# Designing a minibinder against a bacterial glycosyltransferase family 28 N-terminal domain-containing protein

Target sequence: MRVLITAGGTGGHIYPALAIASYLRERHLANRILWIGGRRKLEMELLRSQGFDFKQIKASPFPRASWQKWIGFPFKLFLSFFQSFLILLQFRPTVVIGMGSFHSYPVVMLAFFFGIRSLVCEQNASFSLTNKFLLPYVSKIATPAFLKQIKTFLKG

Starting binder: EESDKIFSRLEKMMEIGVKPVKEYVKEALKEGGVDKEEIMEILYLSKMQALIMVFFYMMLSGDKKNGEKVIKILIEHLKELYEIMKEAMKKEEK

Predicted complex (target, then binder):
């Protein structure tokens, strides 16, 4: 089983995602784990120290309050989808786990497009606008106590 | 075969993608005061997503059999988003 985990952007998602990735490795629930995240140095150093493979994509949050950001946004969005597409072709995951960051958006959408099962983990009581938009496309939404739900999802 | 499976997923993606936009706009209007920028952001993202996914379908499938159906589905999707925009603008005028 090849597992693709997406997290990044704001820093609050990396530690729960690491717990999930470590659980999958420790329990031998995944043959390979690939991480998709942003370009934050701390995230890369932490992943490298734990021995995880990772890839980076450029992901933009949805623009707010700025007309000028809307002019360049279509290109940034396309680039994020294209980078995600290439990673999916290369890694060929059997399942995608998203931590609700904006890096999850292109990956989860393409996972749905290719018929790859996906699960999104939500730590907060309310979803961001991006995550609300993703909900109809995910196979499962996991709430806190993620590990048990992920184990059940991967088995079923 | 595999092209037909990808087409079916594209069709479903377009179909189910409109519902959360409708629900979000409905809730935003209900809360008393529409954040017009936020509604326009969602509608813009929905349109861009549809265009990007059609692009990936065309690039990957090479399937000319479903080409007209894909364009029809895209146009219908864009029309639905336009109607949602019109409804939101009408409520703001009141």
């Amino acid at each position: 089983m090849r597992v693709l985990i997406t997290a990044g952007g704001t820093g609050g998602h990396i530690y729960p995602a690491l717990a999930i990735a470590s659980y999958l490795r420790e329990r031998h629930l995944a043959n390979r784990i690939l991480w998709i995240g942003g370009r934050r140095k701390l995230e890369m150093e932490l992943l490298r120290s734990q021995g995880f493979d990772f890839k980076q994509i450029k992901a933009s949050p949805f623009p707010r309050a700025s007309w000028q950001k809307w002019i360049g946004f279509p290109f940034k969005l396309f680039l994020s989808f294209f980078q995600s597409f290439l990673i999916l072709l290369q890694f060929r995951p059997t399942v995608v786990i998203g931590m609700g960051s904006f890096h999850s958006y292109p990956v989860v959408m393409l996972a749905f497009f290719f018929g790859i099962r996906s699960l999104v983990c939500e730590q907060n009581a309310s979803f961001s606008l991006t995550n609300k938009f993703l909900l109809p496309y995910v196979s499962k939404i996991a709430t806190p106590a993620f590990l048990k739900q992920i184990k059940t999802f991967l088995k079923g | 075969e595999e092209s037909d499976k990808i087409f079916s997923r594209l069709e479903k993606m377009m179909e189910i993608g409109v519902k959360p936009v409708k629900e979000y706009v409905k809730e935003a209007l209900k809360e008393g005061g529409v954040d017009k920028e936020e509604i326009m952001e969602i509608l813009y993202l929905s349109k861009m997503q549809a265009l990007i996914m059609v692009f990936f379908y065309m690039m990957l499938s090479g399937d000319k059999k479903n080409g007209e159906k894909v364009i029809k589905i895209l146009i219908e999707h864009l029309k639905e988003l336009y109607e949602i925009m019109k409804e939101a603008m009408k409520k703001e005028e009141k």

All structures and effects described here came from computational prediction, and none was confirmed by experiment.

## The first helix and the center of the interface

Round 1 tested I16G, which was computed to be unfavorable. In the binder's first helix, I16 had rested against target P136 and Y137, and the variant could not be placed reliably. Glycine probably sacrificed both that packing and some helix stability. The starting design remained the template, the best design so far.

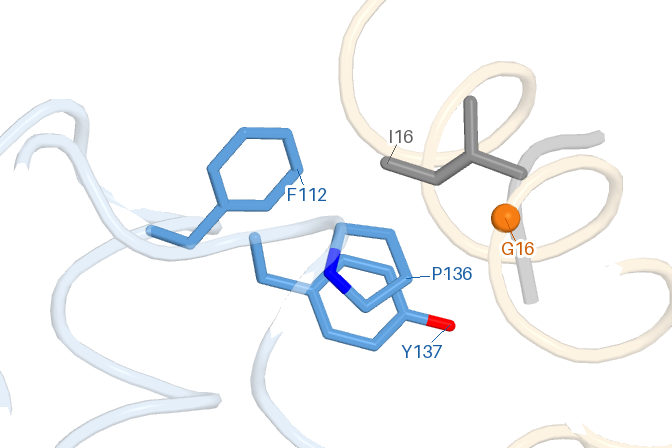
I16G is shown near target F112, P136 and Y137, with the old side chain in gray, the new in orange and target residues in blue. In every panel, a dashed line is a polar contact in that particular model; the text follows the consensus of the predictions, so the two can differ.

Round 2 introduced R9N+Q49V, and the pair was expected to enhance affinity. Binder R9 had lain along target F113, F114 and G115, whereas N9 touched F113 and hydrogen-bonded to its backbone. In the second helix, Q49 gave up hydrogen bonds to target Y105 and Y137 and contacts with M109 and F133, while V49 nestled against F81 and Y105. A small nonpolar group may have suited this aromatic patch, though the two effects could not be separated. Both replacements entered the template.

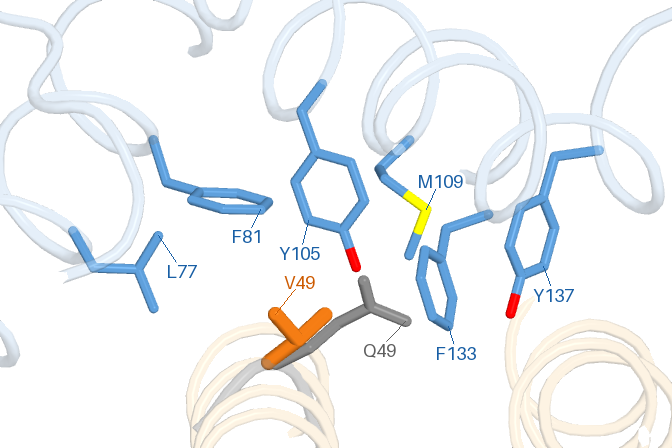
Q49V is shown among target F81, Y105, M109, F133 and Y137.

With M13L+Y24E in round 3, the binder was predicted to bind more weakly. Binder M13 had touched target M109, F112, F113 and Y137, with a backbone hydrogen bond to Y137, and leucine lost both M109 and that bond. Binder Y24 had covered target L129 and F133, where glutamate found no lasting contact. The pose shifted, and the N9 hydrogen bond disappeared. Either replacement could have been responsible, and neither was kept.

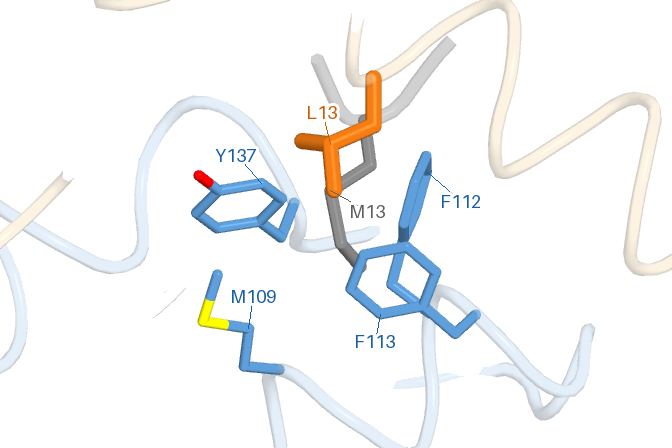
M13L is shown beside target M109, F112, F113 and Y137.

In round 4, L45F was favored by the calculation. Leucine in the binder's second helix had met target F62, F73 and L77. Phenylalanine retained all three and also reached F102 and Y105, suggesting that its ring filled this aromatic hollow more completely. F45 joined the template.

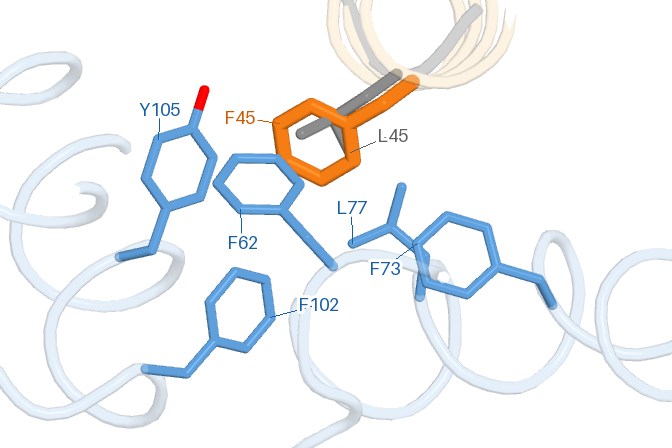
L45F is shown among target F62, F73, L77, F102 and Y105.

## Around target F113 and F78

L10D, in round 5, was far inferior by the score. Binder L10 had leaned on target F113, and with aspartate no dependable pose emerged. A carboxylate would be costly to bury against a phenyl ring, which plausibly explained the loss. L10 was retained.

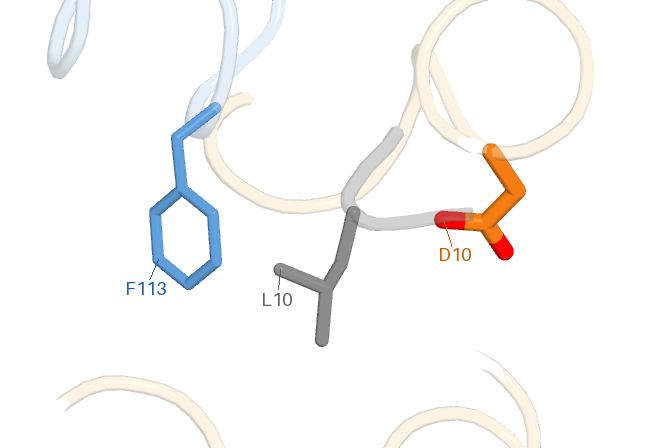
L10D is shown near target F113, with the variant laid onto the template's pose.

Round 6 examined F55V, which was expected to reduce affinity sharply. The ring of binder F55 had packed against target F78, which valine only grazed, and nearby M59 lost target F85. Binder E41 and Y44 gained contacts elsewhere, but these apparently did not compensate for the shorter reach. The template kept F55.

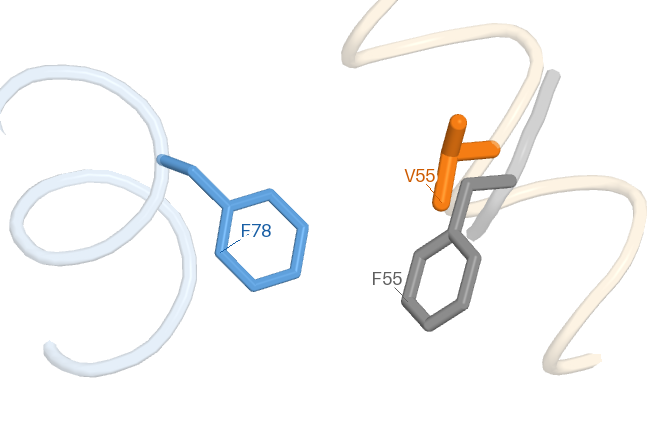
F55V is shown opposite target F78.

The N9R+M13L pair of round 7 was disfavored by the calculation. Arginine again stretched along target F113, F114 and G115, and hydrogen-bonded to the backbone of F114 instead of F113. Leucine preserved the M109, F112 and Y137 contacts and the backbone hydrogen bond, but lost target F113. Flexible methionine may have spanned this patch better than branched leucine, although M13L was never tested alone. The pair was discarded.

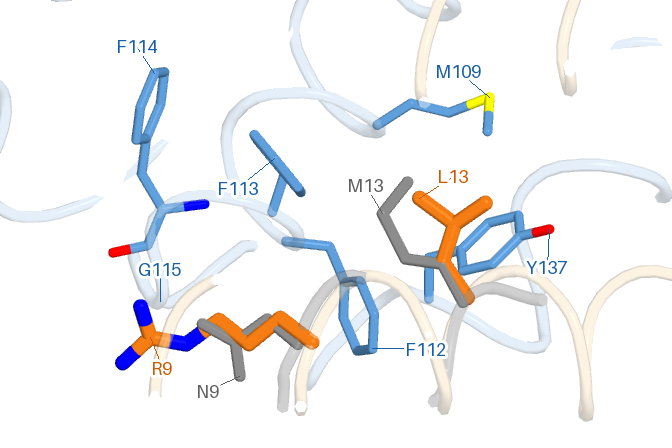
N9R+M13L is shown along target M109, F112, F113, F114, G115 and Y137.

In round 8, Y57M was computed to be strongly unfavorable. Both tyrosine and methionine at this second-helix position touched target F113, so the contacts alone did not explain the result. A flat, rigid ring may have matched the target's phenylalanine better than a flexible chain. Y57 stayed.

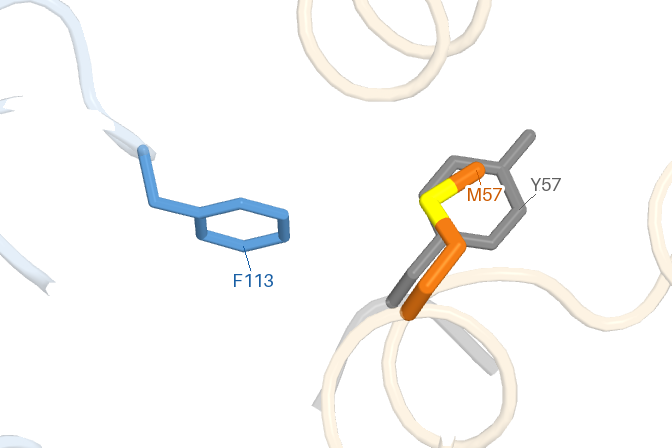
Y57M is shown next to target F113.

Round 9 combined N9W+M13I, and this variant was predicted to bind far more weakly. The template's N9 had hydrogen-bonded to the backbone of target F113, and its M13 had bridged M109, F112, F113 and Y137. No trustworthy complex was obtained for the variant. Bulky tryptophan may have fitted poorly, or isoleucine may have lacked methionine's reach. Neither was adopted.

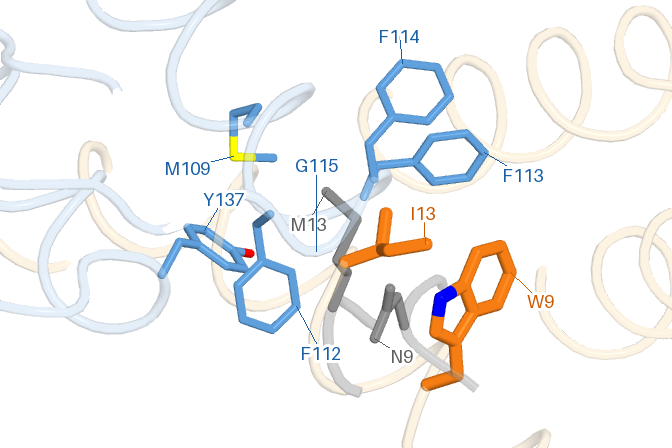
N9W+M13I is shown near target M109, F112, F113 and Y137, with the variant laid onto the template's pose.

## The second helix and its partners in the first

I52L+M53Q, in round 10, was heavily disfavored by the calculation. Binder I52 had fitted against target L77, F78 and F81, and M53 against F81, L110 and F113. The variant's placement was uncertain. A polar amide in such oily surroundings was the likelier cause, but the altered branching at position 52 could also have mattered. The template was unchanged.

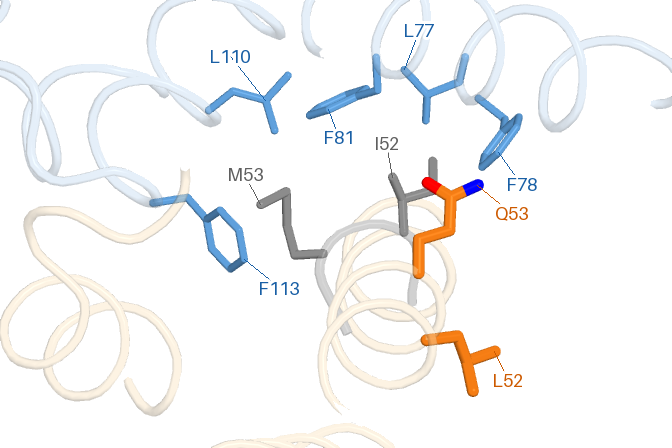
I52L+M53Q is shown near target L77, F78, F81, L110 and F113, with the variant laid onto the template's pose.

Round 11 brought N9V+F45L, which was expected to reduce affinity greatly. Valine lacked an amide for the hydrogen bond to target F113, leucine undid the ring that had reached target F102 and Y105, and no reliable pose resulted. Because L45 had been compatible with a defined pose earlier, N9V probably contributed to the loss. Both were dropped.

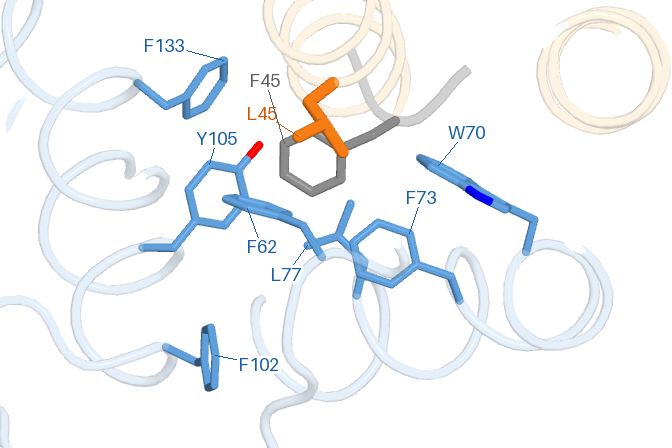
F45L is shown among target F62, F73, L77, F102 and Y105.

For K12S+E41L in round 12, the outcome was much inferior by the score. Binder K12 had lain against target F112, presumably through its hydrocarbon stem, and serine scarcely reached it. Binder E41 had only brushed target P63 and R64, whereas leucine engaged W70. The pose moved, costing binder I6 its contact with target F113 and M13 its hydrogen bond to Y137. The new packing apparently did not offset these losses, and the pair was set aside.

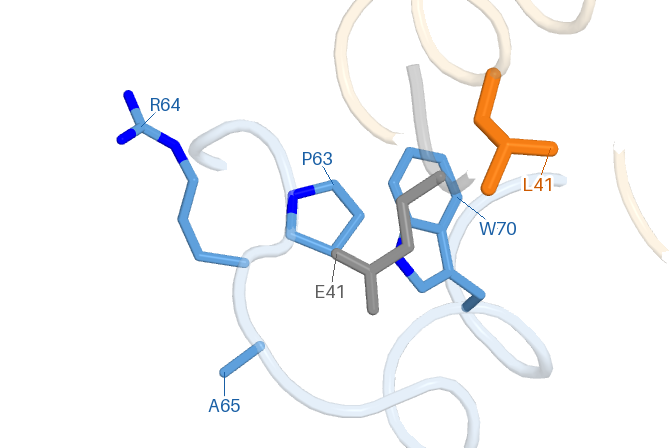
E41L is shown near target P63, R64, A65 and W70.

In round 13, N9L+F45W was computed to be highly unfavorable. The model could not settle on a binding arrangement. Leucine removed the amide that had bonded to the backbone of target F113, and tryptophan may have been too large for the hollow around target F62, F73 and Y105. Their shares of the loss were unknown, and N9 and F45 remained.

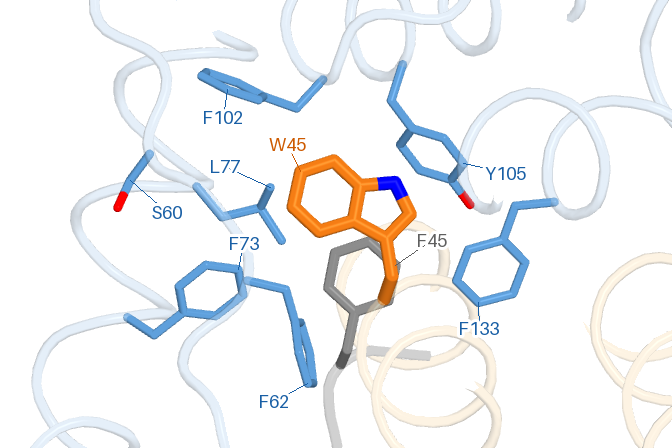
F45W is shown among target F62, F73, L77, F102 and Y105.

M48F, in round 14, was about equal to the template by the score. Methionine in the binder had touched target P74. Phenylalanine added L77, and binder I42 gained target F62, yet the extra contacts brought no clear benefit. The position seemed to accept either nonpolar side chain, and M48 was kept.

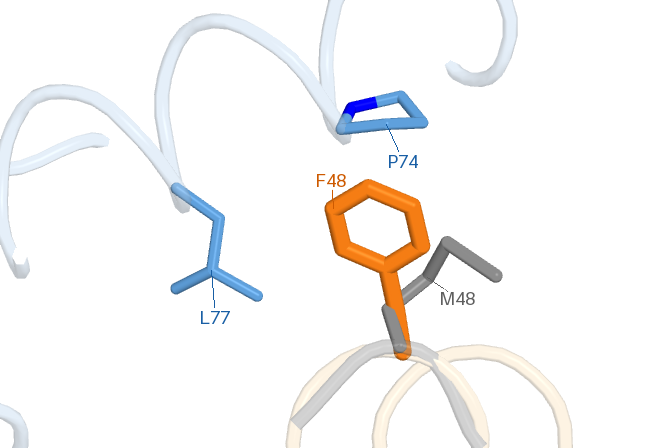
M48F is shown beside target P74 and L77.

The E41V+V49Y variant of round 15 was predicted to bind much more weakly. Valine at binder position 41 exchanged faint contacts with target P63 and R64 for packing on W70. Tyrosine at 49 kept target F81 but left Y105 for P74, L77 and F78, hydrogen-bonding to the P74 backbone. The binder shifted, losing the M13 hydrogen bond and the contact of Y44 with target W70. The large ring may have forced this move, although E41V could have contributed. Neither was retained.

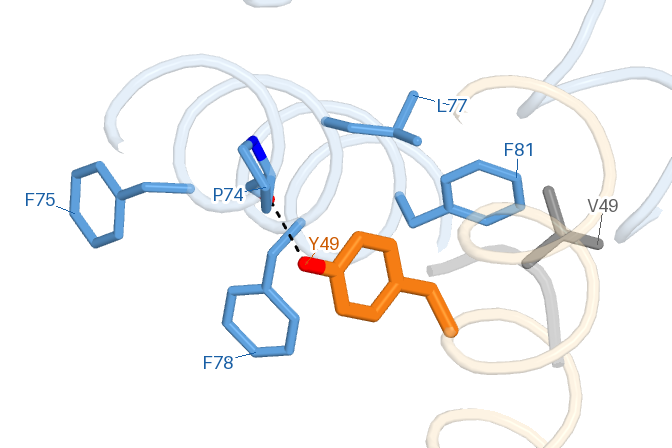
V49Y is shown near target P74, L77, F78 and F81, with the old binder laid onto the new pose.

Round 16 tested I6L+E41G, which was computed to be favorable. Leucine in the binder's first helix touched target F113 and F114, just as isoleucine had. Glycine lay marginally against target P63 and W70, where glutamate had skimmed P63 and R64. These similar contacts did not explain the gain, and neither replacement could be credited alone. Both were carried forward.

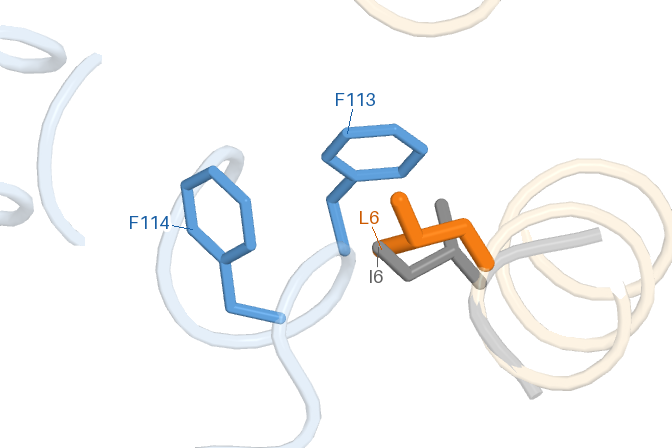
I6L is shown against target F113 and F114.

## The interface as a whole

The best design carried I6L+R9N+E41G+L45F+Q49V. It was far superior to the starting binder by the score, and its interface was predicted with confidence.

Final binder: EESDKLFSNLEKMMEIGVKPVKEYVKEALKEGGVDKEEIMGILYFSKMVALIMVFFYMMLSGDKKNGEKVIKILIEHLKELYEIMKEAMKKEEK

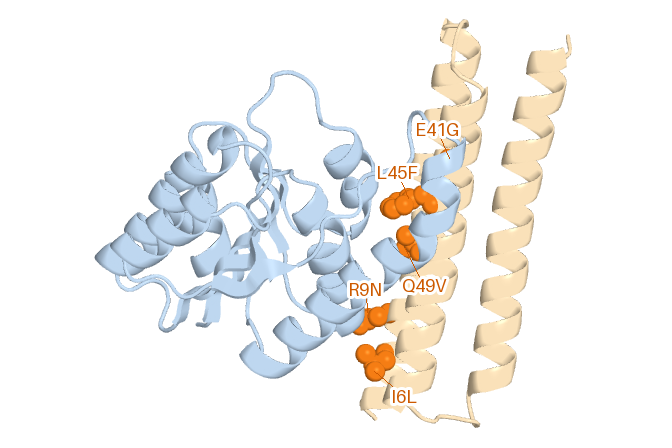
The final complex is shown with the target in pale blue, the binder in pale orange and side chains that differ from the start as orange spheres.

The predictions favored two binder helices covering a broad, phenylalanine-rich surface with well-fitted nonpolar side chains. Single replacements gave the clearest evidence, supporting L10 and aromatic Y57 against target F113, I16 against P136 and Y137, F45 in the hollow by F62 and F73, and F55 against F78. Paired replacements more tentatively supported a small polar N9 at the backbone of target F113, long side chains at binder positions 12 and 13, aromatic Y24, compact V49, and hydrophobic I52 and M53. Binder position 6 accommodated leucine or isoleucine, and 48 methionine or phenylalanine.

The calculations argued against charge at binder position 10 and against trimming positions 16 or 55. With less certainty, they discouraged nonpolar residues at 9, a polar one at 53, tryptophan at 45, tyrosine at 49, and leucine or valine at 41, where the best design had glycine.